The target was an efflux RND transporter permease subunit from Klebsiella, possibly a single domain of it.

Target sequence: PNIAQTQVKLIPKAPGMTPEEVESRVITPIEQEMLGIPNQAILRSAAKYAIADITIDFTDGTDIYWARQQVAERLSGVMGDLP

Starting nanobody, numbered sequentially along the chain: EVQLVESGGGLVQAGDSLRLSCTASGRTGFIPSIAWFRQAPGKEREFVSVILLSDGKTDYADSVRGRFSISADSAKNTVYLQMNSLKPEDTAVYYCAVDLFDDKEHIRPLGFYQHWGQGTQVTVSS

Modelled complex:
């Protein structure tokens, strides 16, 4: 319906990694970097073989361009630490 | 960082075909989709086509639907734009672009793309 939540989603690939490795080496560092972003409502993730699915839901009314910029800035800060 | 390099542009005649390539390098594991945009002289950059790398779904601007075909070679981190039945109005600089975020509903606005190539010129003469 028309009541869409402002949402930013990442799908990092991690070739050859088990879900346990994806969780500890990809998801956890990214989630820790995202914790300080204002207006986030829910931070959700799933570790799968060789891939992560990370979703950040923002409070209603949050500007999607602003939200994407916030996540991109924080992601830039953690990319060097990822496998 | 993600870096994008376009190639394959050139001067062709109306009715000809041309295939553009976009090769991604750097931290490519965060790329859910790659899109093509184009910019004709004096006009704003406009959406051409996109491919979602996870499932291969594609979308096209109405002006190119049926004539252009987008495809990907994941082993080479390369996306191709096959342009058939070219018209003079297809003349533009063609850019490939990456949105780092998986957003199946916001694939056409150029403001959603964070990384861009330097562009390749396509000129179609009559």
């Amino acid at each position: 319906p028309n009541i869409a939540q402002t949402q930013v989603k990442l799908i990092p690939k991690a070739p050859g990694m088990t879900p346990e490795e994806v969780e500890s080496r990809v998801i956890t560092p990214i989630e820790q970097e995202m914790l300080g972003i204002p207006n986030q409502a829910i931070l959700r993730s799933a570790a799968k073989y060789a891939i992560a699915d990370i979703t950040i839901d923002f409070t209603d009314g949050t500007d999607i361009y602003w939200a994407r910029q916030q996540v991109a800035e924080r992601l830039s800060g953690v990319m060097g630490d990822l496998p | 960082e993600v870096q994008l390099v376009e190639s394959g542009g050139g001067l062709v005649q109306a009715g000809d075909s041309l295939r553009l390539s976009c090769t991604a390098s750097g931290r490519t594991g965060f790329i859910p989709s790659i899109a093509w945009f184009r910019q004709a002289p004096g006009k704003e950059r406009e959406f051409v086509s996109v491919i979602l790398l996870s499932d291969g779904k594609t979308d096209y601007a109405d002006s190119v639907r049926g004539r252009f075909s987008i495809s990907a070679d994941s082993a080479k981190n390369t996306v191709y734009l096959q342009m058939n039945s070219l018209k003079p109005e297809d003349t533009a600089v063609y850019y490939c672009a990456v949105d780092l975020f998986d957003d199946k509903e916001h694939i056409r606005p150029l403001g959603f793309y964070q990384h861009w190539g330097q562009g390749t010129q396509v000129t179609v003469s009559s």

All structures and binding outcomes described here were computed by structure prediction, not measured.

The first candidate made two replacements in the binder's CDR3, Asp102Tyr and Gly111Arg, and the predicted effect was positive. Tyr102 kept the aspartate's backbone hydrogen bond with target Lys9 and its contact with Lys9 and Ile11. Gly111 had only grazed Tyr65 on a target helix, whereas Arg111 lay against it. The added contact may have helped, but neither replacement could be credited alone. This candidate became the running best.

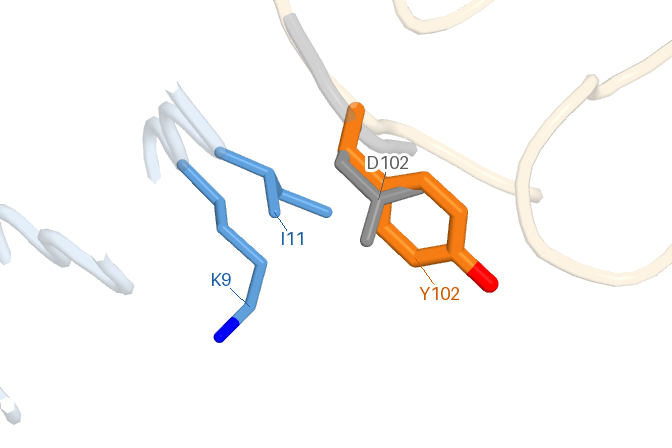
Asp102Tyr beside target Lys9 and Ile11, with the old side chain in gray, the new one in orange and the target's residues in blue. Only one of the repeated predictions is pictured each time, with dashes for its possible hydrogen bonds; some don't hold up in repeat predictions, and the text doesn't count them.

Gly29Asp, in CDR1, left the prediction essentially unchanged. The backbone hydrogen bond to target Lys13 persisted, and the aspartate also leaned against that lysine. Nearby, however, binder Arg27 lost its hydrogen bond and packing with target Leu82, so the changes may have offset one another. The replacement was not kept.

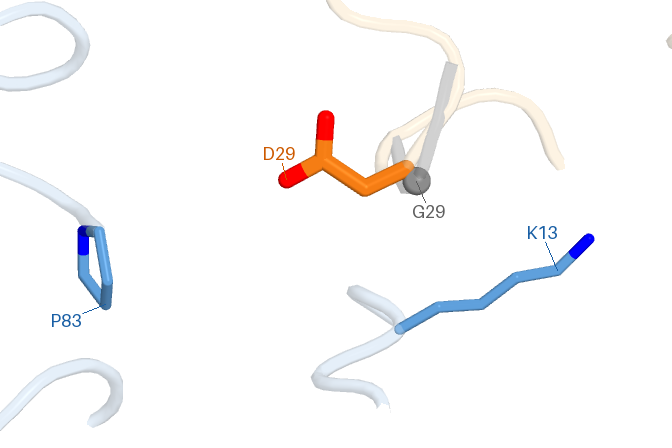
Gly29Asp with target Lys13 and Pro83.

A large predicted loss followed Phe101Ser in CDR3. The phenylalanine had sat between Val8 and Leu10 on a target strand and Arg68, Val71 and Ala72 on a helix. With serine, the binder could no longer be placed with confidence. A small polar side chain presumably left this mostly hydrophobic pocket unfilled.

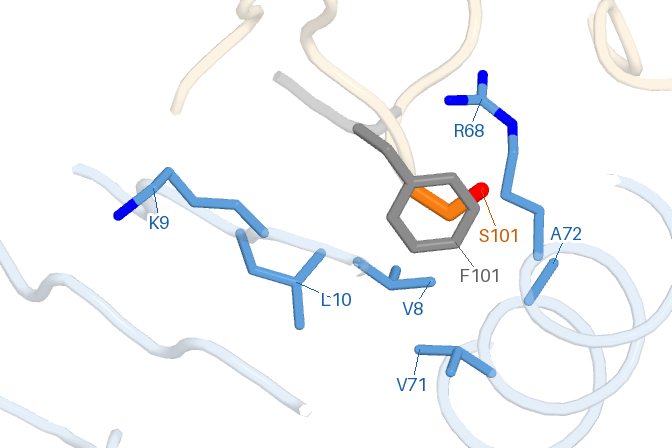
Phe101Ser laid onto the earlier design's pose, among target Val8, Leu10, Arg68, Val71 and Ala72.

The next candidate paired Asp99Gly with Phe112Trp in CDR3, and its predicted effect was strongly negative. Binder Asp99 had formed a salt bridge with target Arg68, while Phe112 had rested on Ile64, Tyr65 and Arg68 and hydrogen-bonded to the arginine through its backbone. No reliable pose remained. The missing charge, the bulkier ring or both could have been responsible.

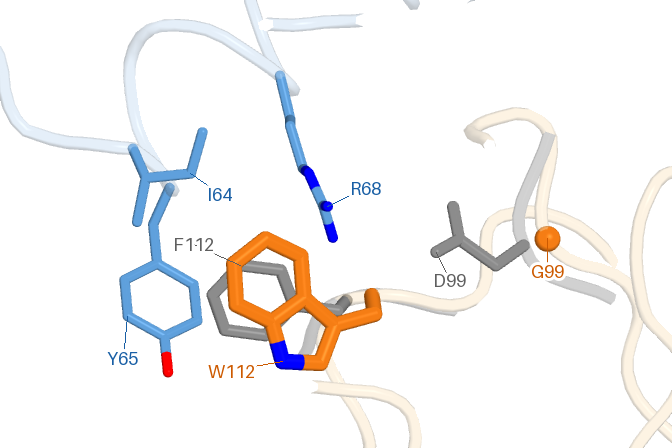
Phe112Trp and Asp99Gly near target Ile64, Tyr65 and Arg68.

Phe112Glu alone also produced a large predicted loss, leaving the binding position uncertain. Although a glutamate might in principle pair with target Arg68, it offers little to cover Ile64 and Tyr65. This face of the helix appeared to need a broad nonpolar surface more than another negative charge.

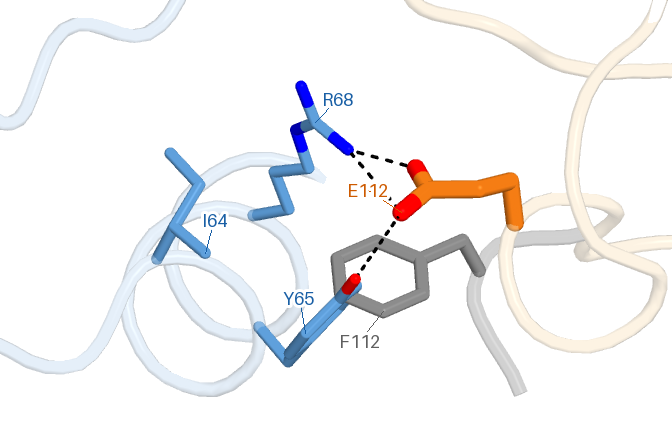
Phe112Glu facing target Ile64, Tyr65 and Arg68.

For Tyr102Gln with Arg111Phe, the predicted effect was sharply negative. The binder's tyrosine had lain along target Lys9 and Ile11 and its arginine against Tyr65, but the candidate had no dependable pose. The old contacts did not explain so large a loss, since the starting design had engaged the target with aspartate and glycine at these positions.

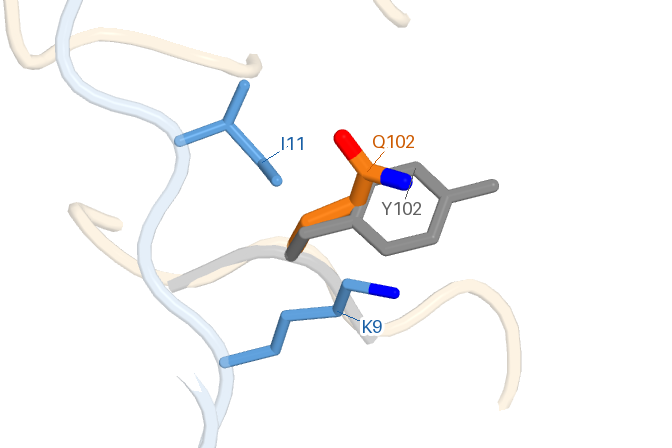
Tyr102Gln beside target Lys9 and Ile11.

Asp99Gln, Phe101Met, Tyr102Val and Asp103Glu together gave a large predicted loss and no credible complex. Both binder aspartates had formed salt bridges with target Arg68; glutamine removed one charge, and glutamate moved the other farther from the backbone. Methionine put a flexible chain in place of the pocket-filling ring, and valine shortened the side chain beside target Lys9 and Ile11. Their separate effects could not be resolved.

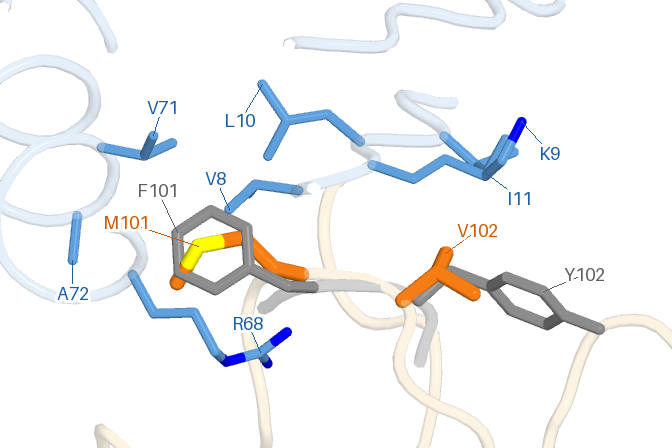
Phe101Met and Tyr102Val with target Val8 through Ile11, Arg68, Val71 and Ala72.

Combining Gly29Leu with Phe101Tyr had a strongly negative predicted effect, and the pose became unreliable. Binder position 29, hydrogen-bonded through its backbone to target Lys13, had already tolerated aspartate, though leucine might behave differently. Tyrosine kept the ring at position 101 but added a hydroxyl, which may have been hard to accommodate among the target's Val8, Leu10, Val71 and Ala72.

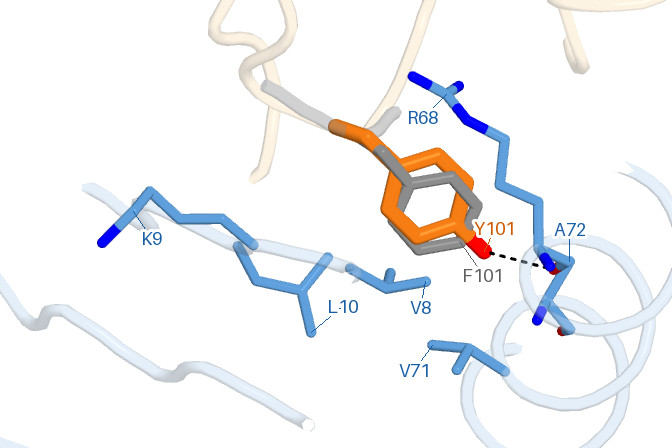
Phe101Tyr among target Val8, Leu10, Arg68, Val71 and Ala72.

Phe101Tyr appeared again with Asp103Thr, and the result was a large predicted loss. Threonine could not reproduce the aspartate's salt bridge with target Arg68, and no convincing pose emerged. Two such results with tyrosine cast suspicion on its hydroxyl, although neither tested it in isolation.

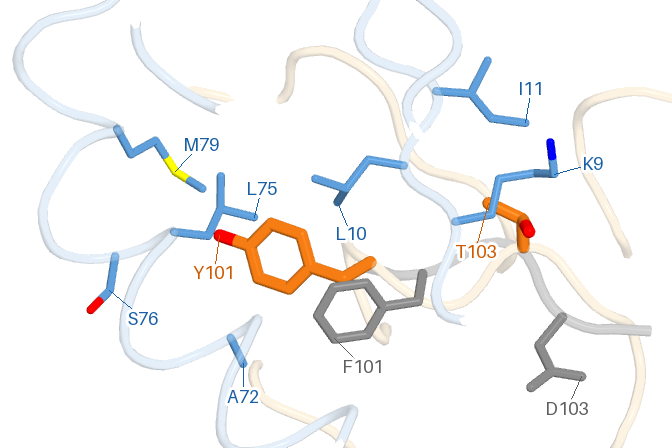
Phe101Tyr and Asp103Thr laid onto the earlier design's pose, near target Lys9, Leu10, Ile11, Ala72, Leu75 and Met79.

A candidate carrying Leu100Phe, Tyr102Asp, Arg111Glu and Phe112Tyr, all in CDR3, showed a predicted loss. It still held a pose, and Phe100 settled against target Leu75 and Met79, where leucine had only brushed Lys9, Leu10 and Leu75. Glu111 stayed on target Tyr65. Asp102 kept the backbone hydrogen bond and the Ile11 contact but no longer packed against Lys9, while Tyr112 kept its hold on Tyr65 and Arg68 but lost Ile64. The lost packing may have outweighed what Phe100 added.

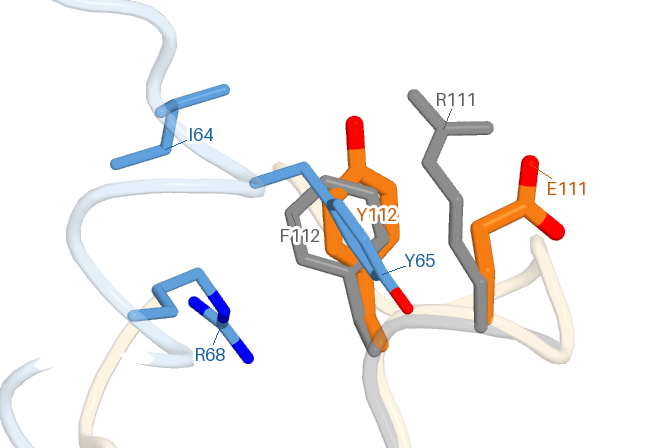
Phe112Tyr and Arg111Glu with target Ile64, Tyr65 and Arg68.

Arg27Asp with Phe101Leu brought a large predicted loss, with no trustworthy placement of the binder. In CDR1, Arg27 had hydrogen-bonded to the backbone of target Met79, Leu82 and Pro83. Aspartate is much shorter and cannot donate hydrogen bonds to backbone carbonyls as arginine does. Leucine kept position 101 hydrophobic but lacked the flat ring, so either change might have weakened the interface.

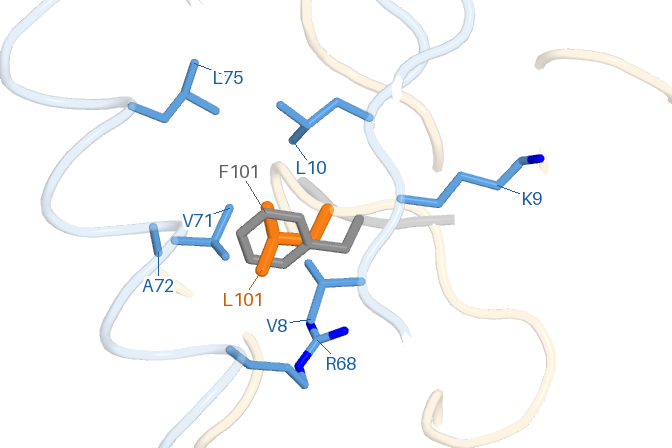
Phe101Leu among target Val8, Leu10, Arg68, Val71, Ala72 and Leu75.

The predicted effect of Arg27Phe, Phe30Asn, His106Met and Arg111Met was also strongly negative. In CDR1, the candidate gave up Arg27's hydrogen-bonding side chain and put a polar asparagine where Phe30 had nestled among target Pro12, Ile30, Leu75, Met79 and Leu82. In CDR3, methionines replaced the residues touching target Ile64 and Tyr65. The pose was no longer well defined; the CDR1 changes were plausible causes, but were not isolated.

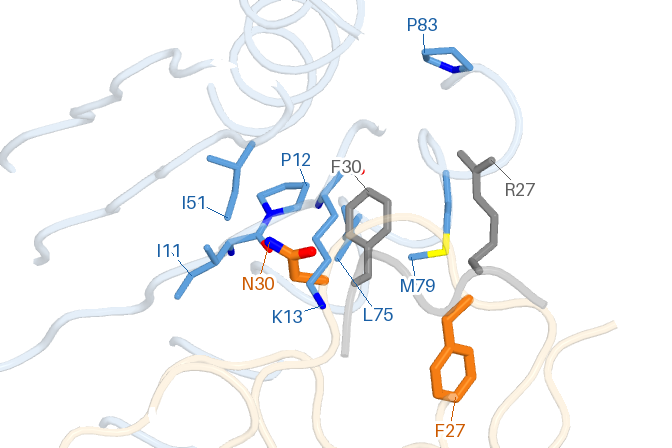
Phe30Asn and Arg27Phe laid onto the earlier design's pose, near target Pro12, Lys13, Leu75, Met79 and Pro83.

Introducing Asp99Tyr and His106Tyr led to a large predicted loss. The first removed a salt bridge partner for target Arg68, and the second enlarged the ring that had touched Ile64. The candidate could not be confidently positioned, in keeping with a need for the charge at binder position 99, though Tyr106 may have contributed.

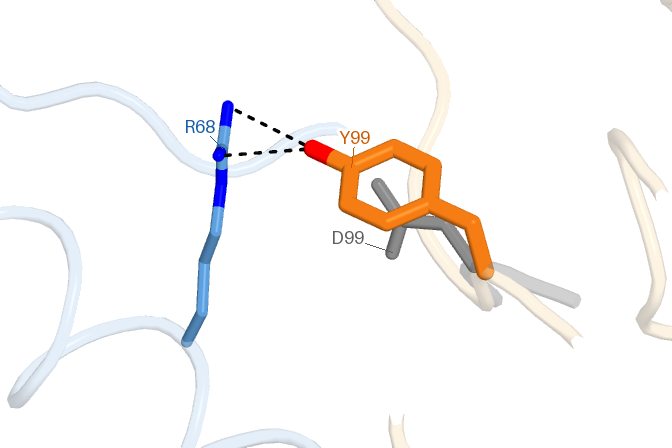
Asp99Tyr beside target Arg68.

With Phe30Leu and Arg111Tyr, the predicted effect was negative. Tyr111 remained against target Tyr65, as the arginine had been. Leu30 still reached target Pro12 and Met79 but had lost Ile30, Leu75 and Leu82. This suggested that the smaller side chain could not span the hydrophobic patch, although the accompanying replacement prevented a firm attribution.

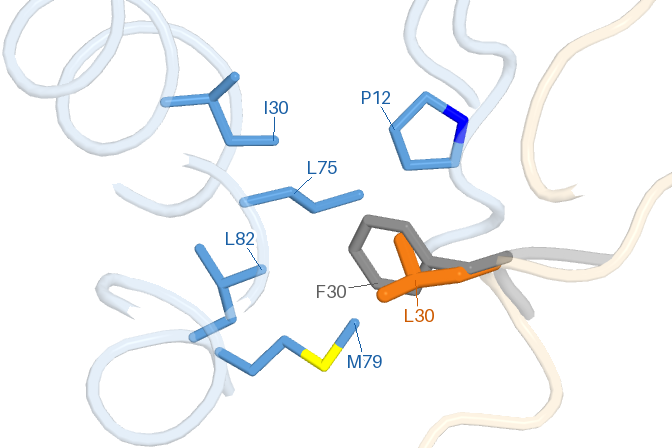
Phe30Leu with target Pro12, Ile30, Leu75, Met79 and Leu82.

Phe101Glu, made on its own, caused a large predicted loss and left no reliable pose. Target Arg68 bordered the pocket, but the other residues around the phenylalanine were nonpolar. Burying a carboxylate there would probably cost more than pairing with the arginine could repay.

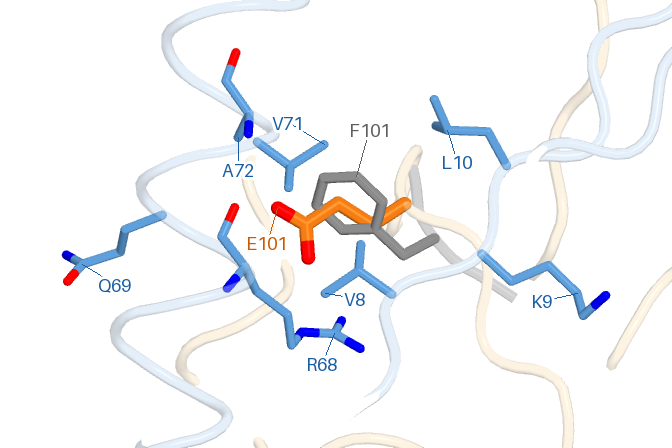
Phe101Glu laid onto the earlier design's pose, among target Val8, Leu10, Arg68, Val71 and Ala72.

Four consecutive replacements, Asp99Arg, Leu100Ile, Phe101Leu and Tyr102Phe, had a strongly negative predicted effect. The changes at binder positions 100 and 102, beside the target strand, were conservative. Arg99, however, put a like charge in place of a salt bridge partner for target Arg68, and Leu101 again removed the ring from the pocket. Either could account for the absence of a dependable pose.

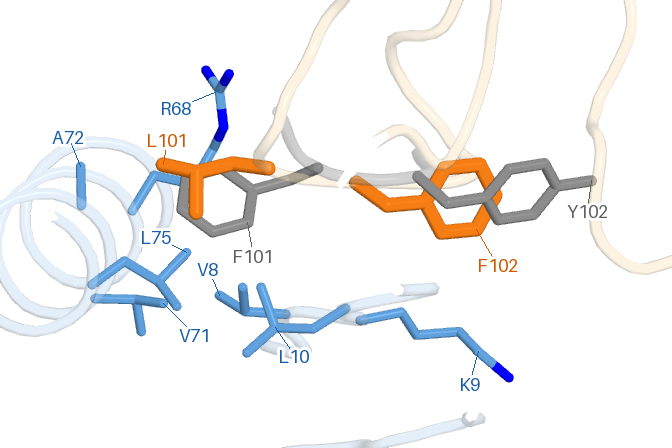
Phe101Leu and Tyr102Phe with target Val8, Lys9, Leu10, Arg68, Val71, Ala72 and Leu75.

The single CDR3 replacement His106Arg gave a large predicted gain. The histidine had touched target Ile64, yet the arginine made no consistent contact with the target. Elsewhere, binder Phe30 picked up target Leu10, Phe101 exchanged Leu10 for Lys9, and binder Arg108 came close to the like charge of target Arg68. These shifts did not explain the gain, which may have arisen indirectly through the shape of the loop. The candidate became the running best.

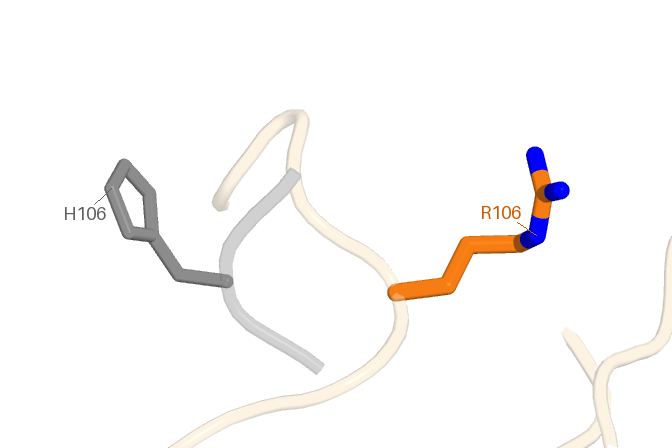
His106Arg with the old binder laid onto the new pose, where no target residue is close enough to be drawn.

Adding Gly29Asp, Pro32Ala, Leu52Phe and Pro109Thr yielded a predicted gain. Asp29 again kept the backbone hydrogen bond to target Lys13 and leaned against it, while binder Arg27 again lost Leu82. Binder positions 32 (CDR1) and 52 (CDR2) had no persistent target contact before or after, and Thr109 in CDR3 gave up the proline's contact with target Tyr65. Target Leu10 passed from binder Phe30 back to Phe101, and Arg106 now reached Ile64. Removing prolines may have let the loops settle differently, but no replacement could be singled out, and Gly29Asp alone had earlier been neutral. All four were kept.

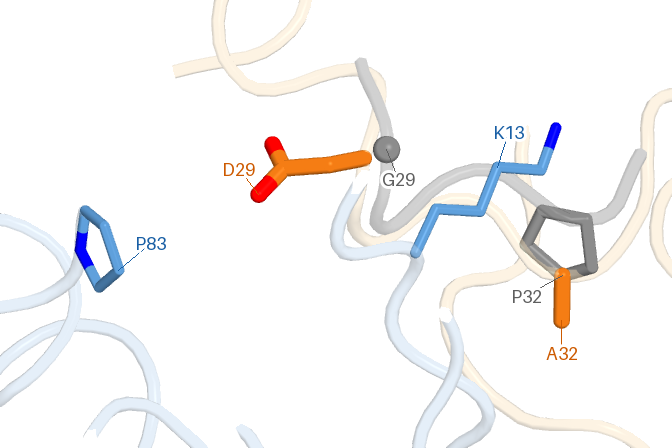
Gly29Asp and Pro32Ala with target Lys13 and Pro83.

This candidate was the best overall, with a large predicted gain over the start and a confidently modelled interface. It carried Gly29Asp, Pro32Ala, Leu52Phe, Asp102Tyr, His106Arg, Pro109Thr and Gly111Arg.

Final sequence: EVQLVESGGGLVQAGDSLRLSCTASGRTDFIASIAWFRQAPGKEREFVSVIFLSDGKTDYADSVRGRFSISADSAKNTVYLQMNSLKPEDTAVYYCAVDLFYDKERIRTLRFYQHWGQGTQVTVSS

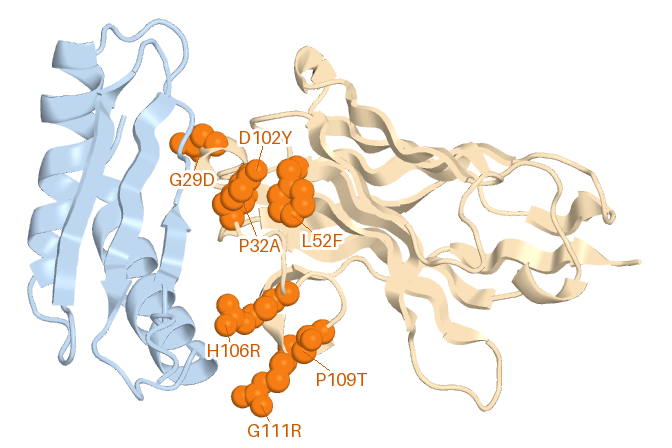
The whole final complex, with the target in pale blue, the binder in pale orange and side chains that differ from the start as orange spheres.

Taken together, the predictions favored a binder with three phenylalanines on the target's hydrophobic surfaces: Phe101 in the pocket of Val8, Leu10, Arg68, Val71 and Ala72; Phe112 across Ile64, Tyr65 and Arg68; and Phe30 on Pro12, Ile30, Leu75, Met79 and Leu82. The evidence was firmest at binder positions 101 and 112, where single polar or charged replacements gave large predicted losses. Other aromatic or aliphatic residues at the three positions appeared only in combinations, all with negative predicted effects.

Around these rings, the favored designs kept Asp99 and Asp103 paired with target Arg68, Arg27 bonded to the target backbone at Met79 and Pro83, and backbone hydrogen bonds from binder positions 29 and 102 to target Lys13 and Lys9. The predicted gains came at the margins, with arginine at binder position 106 as the only isolated case, and with Tyr102 and Arg111 as a pair. The predictions thus favored varying the surrounding loop residues while avoiding smaller, polar or charged substitutes for the phenylalanines and, more tentatively, any loss of Arg27 or of the acidic partners of target Arg68.